User: How can a small helical binder cover a surface where greasy side chains lie among charged ones? The target is a bacterial RNA polymerase sigma factor 70 region 4 type 2 domain-containing protein.

Target sequence: MSILPTRTSFNQSASGVLAELKKGDTEKRNEFVWIHQERFYAIALLATDHPETAEQLCITAFQNAFASLRQINPKQLGLPIWDWLAQFIVGACADHHSQYSEASPPPPQLDPSVDGSAQMDWETTVILGTQRVRRCLSSLSPEQQKVFILRHQMSLDYDQIASVLNQTPETIMAWLYRARVQIVKCLGRG

Starting 64-residue minibinder: MEFIRRLDRALRRIIEKAEPLIDAAENGTMTPEERAKFERVQEIMDELFRELLNALRYVSRRRR

Predicted starting complex, target first:
Amino acid sequence: MSILPTRTSFNQSASGVLAELKKGDTEKRNEFVWIHQERFYAIALLATDHPETAEQLCITAFQNAFASLRQINPKQLGLPIWDWLAQFIVGACADHHSQYSEASPPPPQLDPSVDGSAQMDWETTVILGTQRVRRCLSSLSPEQQKVFILRHQMSLDYDQIASVLNQTPETIMAWLYRARVQIVKCLGRG
Amino acid sequence: MEFIRRLDRALRRIIEKAEPLIDAAENGTMTPEERAKFERVQEIMDELFRELLNALRYVSRRRR
Repeated sequence: MSILPTRTSFNQSASGVLAELKKGDTEKRNEFVWIHQERFYAIALLATDHPETAEQLCITAFQNAFASLRQINPKQLGLPIWDWLAQFIVGACADHHSQYSEASPPPPQLDPSVDGSAQMDWETTVILGTQRVRRCLSSLSPEQQKVFILRHQMSLDYDQIASVLNQTPETIMAWLYRARVQIVKCLGRG
Repeated sequence: MEFIRRLDRALRRIIEKAEPLIDAAENGTMTPEERAKFERVQEIMDELFRELLNALRYVSRRRR
């Protein structure tokens, strides 16, 4: 029943894609990274607001995904490919947050004011289909933009979004509720 | 944009029912029962927003 998600869910279950990756030549794995890297990077950037950290989280997530190929659970063969793949970037973000929680100060990060070109432009990250939606996204708070994008563009569930943003699921649901109300008001104005 | 207006009316009815739950969520005082109700509201909104975003993509292509 994985044929309803976005653009690639039809007859390509995780099992077919995983079998190709397990055969394992470097070219197939590089192609897989090429296909998915922008979504991973967008999620990691929303989680950290730091381009170099986001890049490292993507690398770690793909490494963990490929390492897991030797231990694929047969019950996972029926999942859509994104359901399997997303857990690795979500996990990398969650591990990052627990590493930089209360025990130590965060490391120095790129300051957007020092190098604005290094920060991902939210308008270029949003690939939702109309300029009206993109313009309405600009009326949201940064937190509301993040949860809306993670839910509606990246197809993460509330617990995954909570892990990515280091928040409770209740906070995520509240932010998303407010974002949706604002988007409807904005779209209604034309 | 009559389709958009119909979705807006459906969402407004949902908003009236969700308002008491959102305050509890923001204050961190939500009971498990209230959380379950709020999750159901969010699932309905997920479906409505999926349809809304698809409809807006279709209208945008045709307006040229």

Reply: It has to shield the nonpolar parts from water while giving partners to any polar groups it buries. All structures and outcomes here are computational predictions about the interface, not measurements.

The binder's first helix runs along target A174, Y177, R178, V181 and V184. Its second stretches from target E170 and M173, past R151 and R180, to F148, V133 and T130.

User: Is E39L+R57E+S60E likely to hurt the interaction with the target?

Reply: No, it is predicted to help, and this becomes the best design so far. All three mutations lie in the second helix. Binder E39 rests against target M173, whereas leucine reaches Y158 too, plausibly a better match for those largely nonpolar neighbours. The backbone of binder Q42 also gains a hydrogen bond to Y158. Binder residue 57 still grazes target G129 and T130, and residue 60 still meets T130. No single mutation can take the credit.

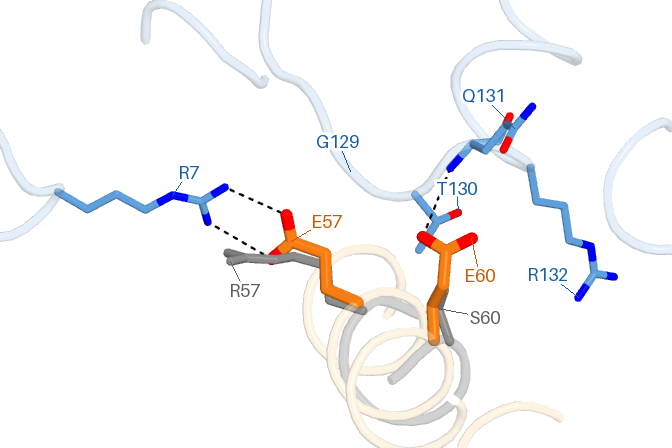
Binder S60E and R57E near target G129, T130 and R132, with old side chains in gray, new ones in orange and target residues in blue. The close-ups each come from a single predicted structure, whose polar contacts are dashed; some don't hold up in repeat predictions, and the text doesn't count them.

User: Does R12G+F38R+L53V weaken the interaction?

Reply: Yes, the predicted interaction is far weaker, with no reliable bound arrangement. Beforehand, binder R12 touches target V184, F38 covers target M173 and Y177, and L53 meets target V133 and H152. Glycine removes a side chain and can destabilize a helix, arginine puts charge in place of a ring, and valine shortens the reach. Any of these could contribute.

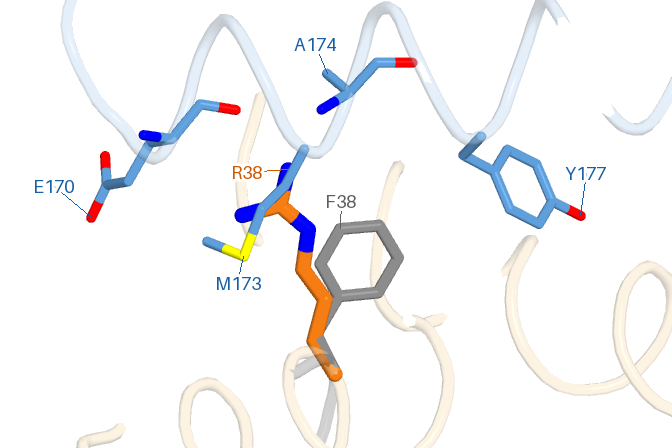
Binder F38R, laid onto the earlier design's pose, beside target E170, M173, A174 and Y177.

User: Is E19L+L52E+E57D a favourable change for binding?

Reply: No, it is predicted to be unfavourable. In the first helix, E19 hydrogen-bonds to target Y177, which leucine only brushes, and binder F38 loses its packing against that ring. Binder residues 52 and 57 remain marginal contacts, beside target L187 and the G129 and T130 loop respectively. The setback cannot be assigned to one mutation.

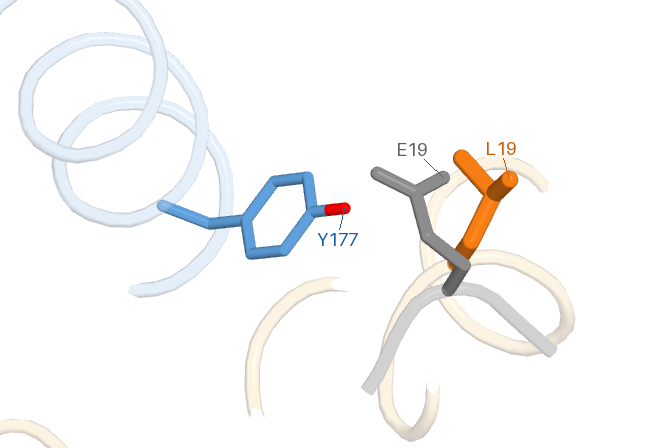
Binder E19L beside target Y177.

User: Does F49Q show enhanced affinity over the best design so far?

Reply: No, predicted affinity is greatly diminished. Binder F49, in the second helix, nestles among target F148, H152, R180, I183 and V184. With glutamine, the binder cannot be placed with confidence. This lone mutation suggests that the pocket needs hydrophobic bulk, which a polar amide does not supply.

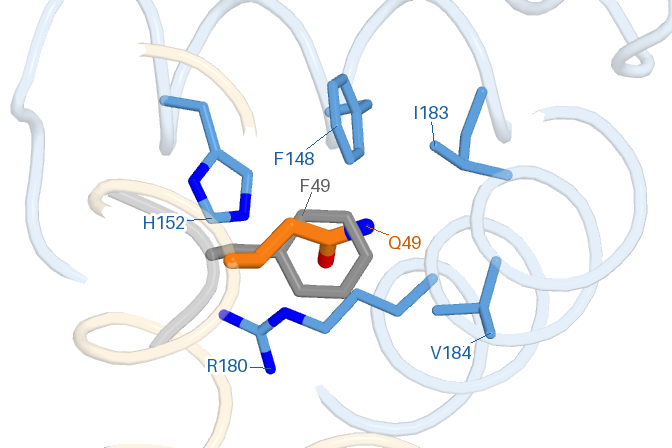
Binder F49Q among target F148, H152, R180, I183 and V184.

User: Is D8E+M45I+F49R likely to hurt binding?

Reply: Yes, it is expected to hurt badly, and no dependable complex emerges. Binder D8 only skims target V184, but M45 lies against target Y177 and R180, and F49 fills the pocket. Burying arginine there, next to target R180, is a plausible cause, although the other mutations may add to the damage.

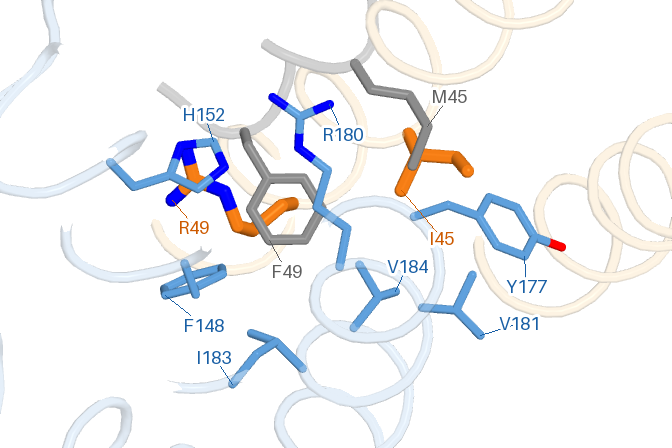
Binder F49R and M45I near target F148, H152, Y177, R180 and V184.

User: Does L53F weaken the interaction?

Reply: No, the modelled interaction is essentially unaffected. Leucine in the second helix touches target V133 and H152, and phenylalanine adds L128 and F148, while binder L52 settles against target L187. However, binder R12 leaves target V184, and the backbones of binder I15 and Q42 lose their hydrogen bonds to the target. Gains and losses may cancel, and L53 stays.

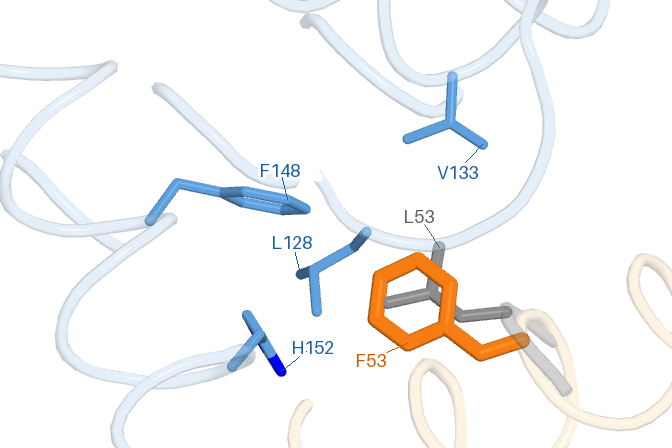
Binder L53F beside target L128, V133, F148 and H152.

User: Would Q42L+M45S+F49N be favourable for binding?

Reply: No, the prediction is strongly unfavourable, with no trustworthy binding position. These second-helix residues ordinarily meet target Y158 through Q42, target Y177 and R180 through M45, and the pocket through F49. Serine and asparagine remove much nonpolar surface. The result resembles F49Q, so it says little about positions 42 and 45 individually.

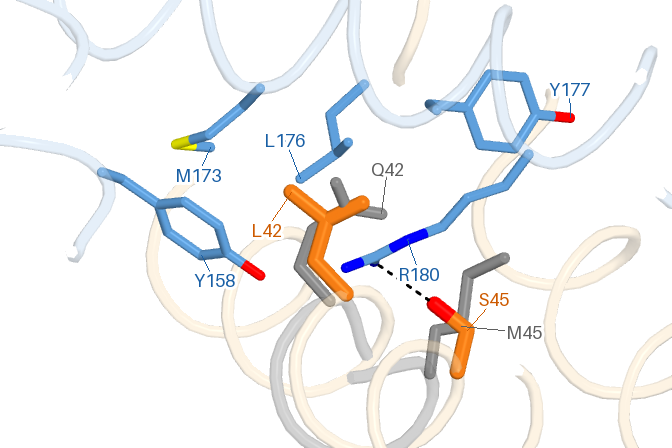
Binder Q42L and M45S near target Y158, M173, L176, Y177 and R180.

User: Does F38Y+F49W+L52K enhance affinity over the best design so far?

Reply: No, computed affinity is diminished. Tryptophan keeps the pocket contacts of binder F49 and adds target L187, which residue 52 still only grazes. Binder Y38 retains target M173 but loses Y177, and the backbone hydrogen bond from binder Q42 to target Y158 disappears. The larger rings may shift the fit, though their effects are not separated from the lysine's.

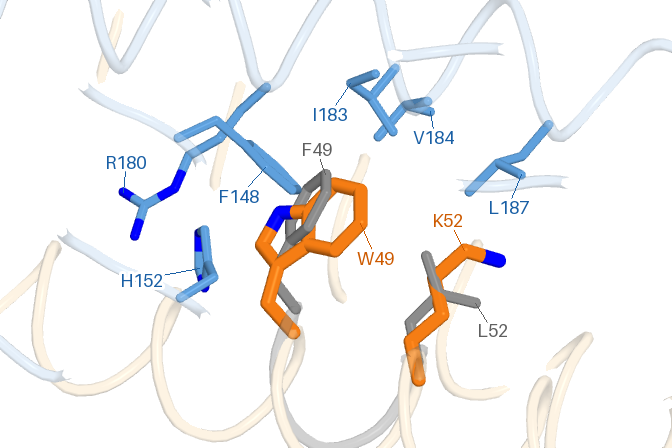
Binder F49W and L52K near target F148, H152, I183, V184 and L187.

User: Is R12Y+F49M+L53F likely to hurt the interaction?

Reply: No, it is predicted to stay about the same, and the mutations are not kept. Binder Y12 touches target V184 as arginine does, M49 keeps the pocket contacts except target R180, and F53 adds target F148. Binder Q42 and D46 both lose hydrogen bonds to target Y158. In this combination, at least, a flexible hydrophobic chain seems able to stand in for the ring at 49.

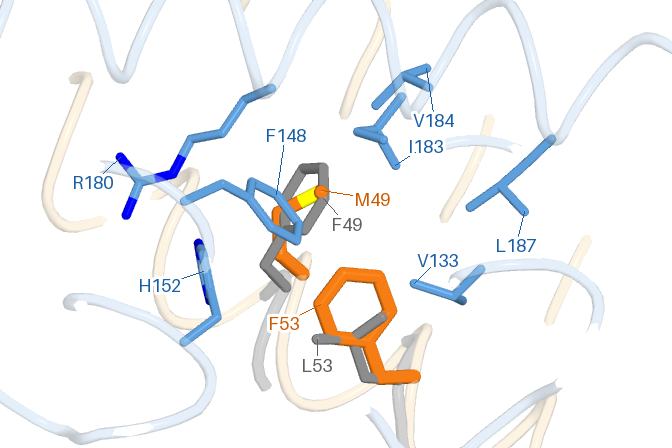
Binder F49M and L53F near target V133, F148, H152, I183 and V184.

User: Does D46W weaken the interaction?

Reply: Yes, it weakens the predicted interaction severely, leaving no convincing complex. From the second helix, D46 forms salt bridges with target R151 and R180 and a hydrogen bond with Y158. Tryptophan is neutral and much larger, so it probably deprives those arginines of their partner while crowding the site.

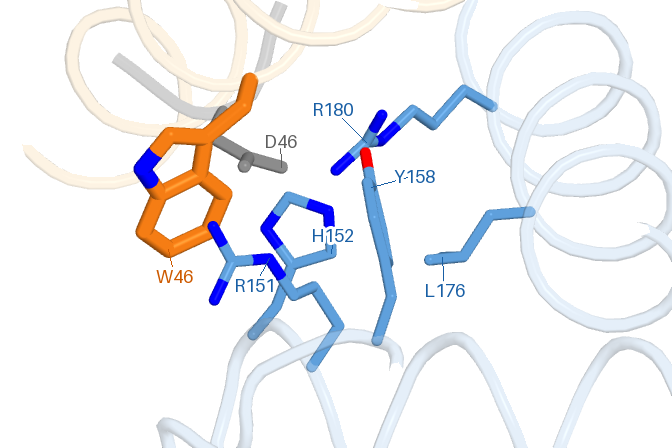
Binder D46W among target R151, H152, Y158, L176 and R180.

User: Is A25Y a favourable change for binding?

Reply: Yes, it is predicted to be favourable, and it joins the best design so far. Alanine in the first helix makes no lasting contact. Tyrosine lies against target E170 and A174 and hydrogen-bonds to the backbone of E170 and T171. Its length and hydroxyl apparently let it use surface beyond alanine's reach. Elsewhere, binder L53 gains target F148, F38 loses target M173, and Q42 loses its backbone bond to target Y158.

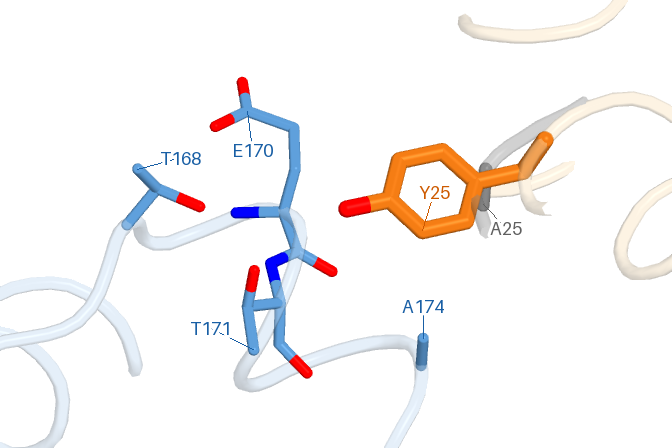
Binder A25Y beside target T168, E170, T171 and A174.

User: Does E19L+E26D+Q42M show enhanced affinity over that design?

Reply: Yes, predicted affinity is enhanced, and all three mutations are carried forward. Binder Q42 touches target Y158 and hydrogen-bonds to the backbone of M173. Methionine gives up that bond but fits among target Y158, M173, L176 and Y177, while its own backbone bonds to Y158 and R180.

Binder D26 preserves the salt bridge to target R178. L19 loses glutamate's links to target Y177 and R178, and binder D23 also loses its bridge to R178. Binder I15 gains packing against Y177, and Y25 trades its bonds to the target backbone for packing and a hydrogen bond with T171. Better nonpolar filling at 42 may outweigh the losses, but that mutation is not isolated.

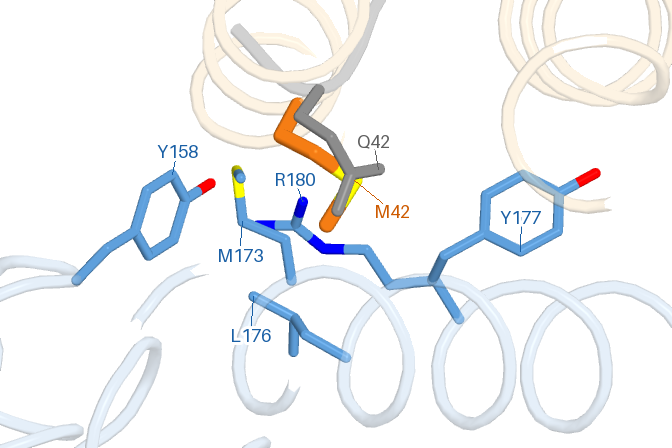
Binder Q42M among target Y158, M173, L176, Y177 and R180.

User: Is L19R+R35S+L53F likely to hurt binding?

Reply: No, binding is expected to stay about the same, so the best design so far stands. Binder residue 19 only brushes target Y177 either way. At 35, serine replaces arginine's packing and salt bridge with a hydrogen bond to the same target E170. Binder F53 adds target F148, and M42 gains packing against target R180, perhaps offsetting that exchange.

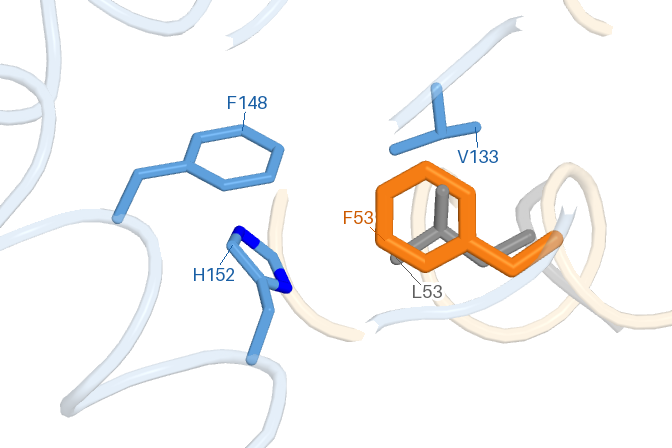
Binder L53F beside target V133, F148 and H152.

User: Does I15F weaken the interaction?

Reply: No, the computed interaction is essentially unaffected, and I15 stays. Both first-helix residues touch target Y177, V181 and V184 and make a backbone hydrogen bond to Y177. The ring adds target R180, but binder L11 loses target V184 and binder F38 loses target Y177. The extra bulk seems to gain contact at its neighbours' expense.

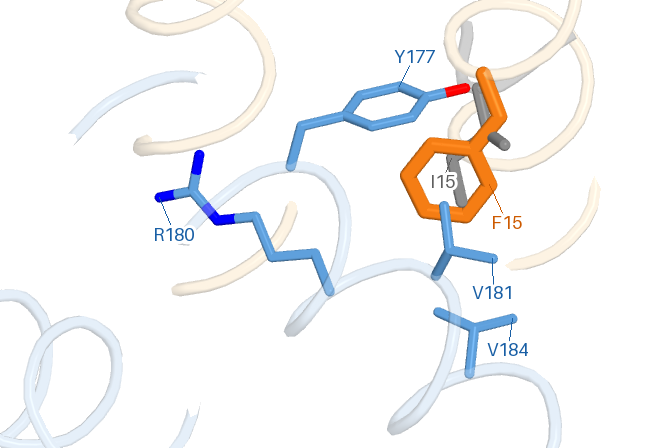
Binder I15F beside target Y177, R180, V181 and V184.

User: Is I22V favourable for binding?

Reply: It is predicted to be neutral, and is not adopted. Isoleucine in the first helix touches target A174, Y177 and R178, while the shorter valine keeps only Y177. The lost contacts apparently contribute little here.

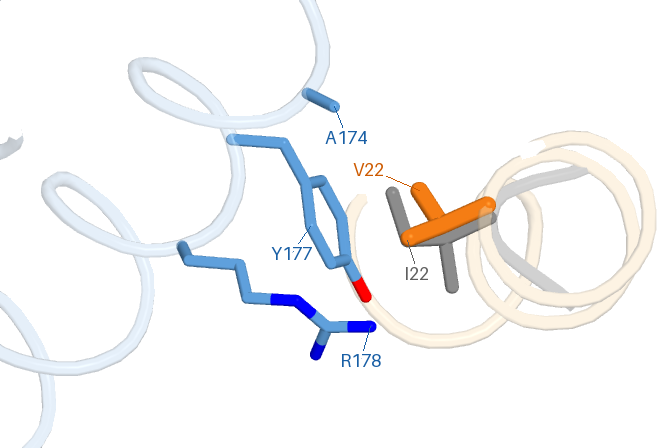
Binder I22V beside target A174, Y177 and R178.

User: Does A10R enhance affinity over the best design so far?

Reply: No, modelled affinity is comparable, so A10 remains. Neither side chain makes a persistent target contact from this first-helix position, which probably explains the indifference.

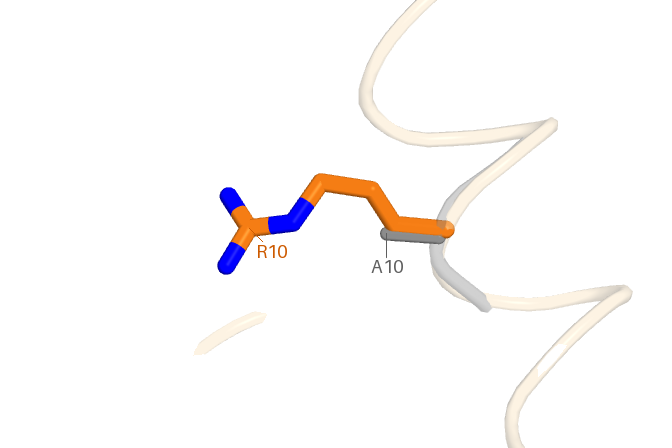
Binder A10R, with no target residue close enough to be drawn.

User: Which design is best overall?

Reply: The one carrying E19L+A25Y+E26D+E39L+Q42M+R57E+S60E. It is predicted to bind far better than the start, with a confidently modelled interface.

Final sequence: MEFIRRLDRALRRIIEKALPLIDAYDNGTMTPEERAKFLRVMEIMDELFRELLNALEYVERRRR

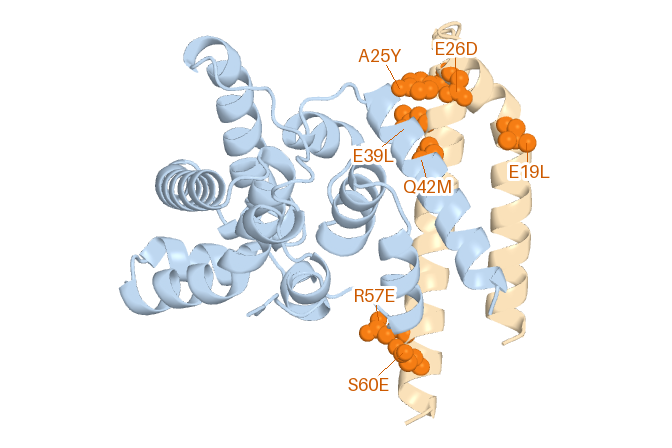
The whole final complex, with the target in pale blue, the binder in pale orange and side chains that differ from the start as orange spheres.

User: What does this target want from a binder?

Reply: The predictions favour a hydrophobic side chain at binder 49, in the pocket lined by target F148, I183 and V184, and a small acid at 46, between target R151 and R180. Phenylalanine suits 49, with methionine tolerated in one combination. Tyrosine at 25, reaching target E170, T171 and A174, is the one gain traced to a single mutation.

They also favour designs with nonpolar L39 and M42 against target Y158 and M173, though each arrives with other mutations. Binder I15, I22 and F38 surround target Y177, while binder D26 and R35 pair with target R178 and E170 respectively.

The predictions argue against polar or charged residues at 49, a bulky neutral replacement at 46, and changing several packing residues to smaller or charged ones together. Larger rings at 15 or 53 add local contacts without a predicted gain in binding.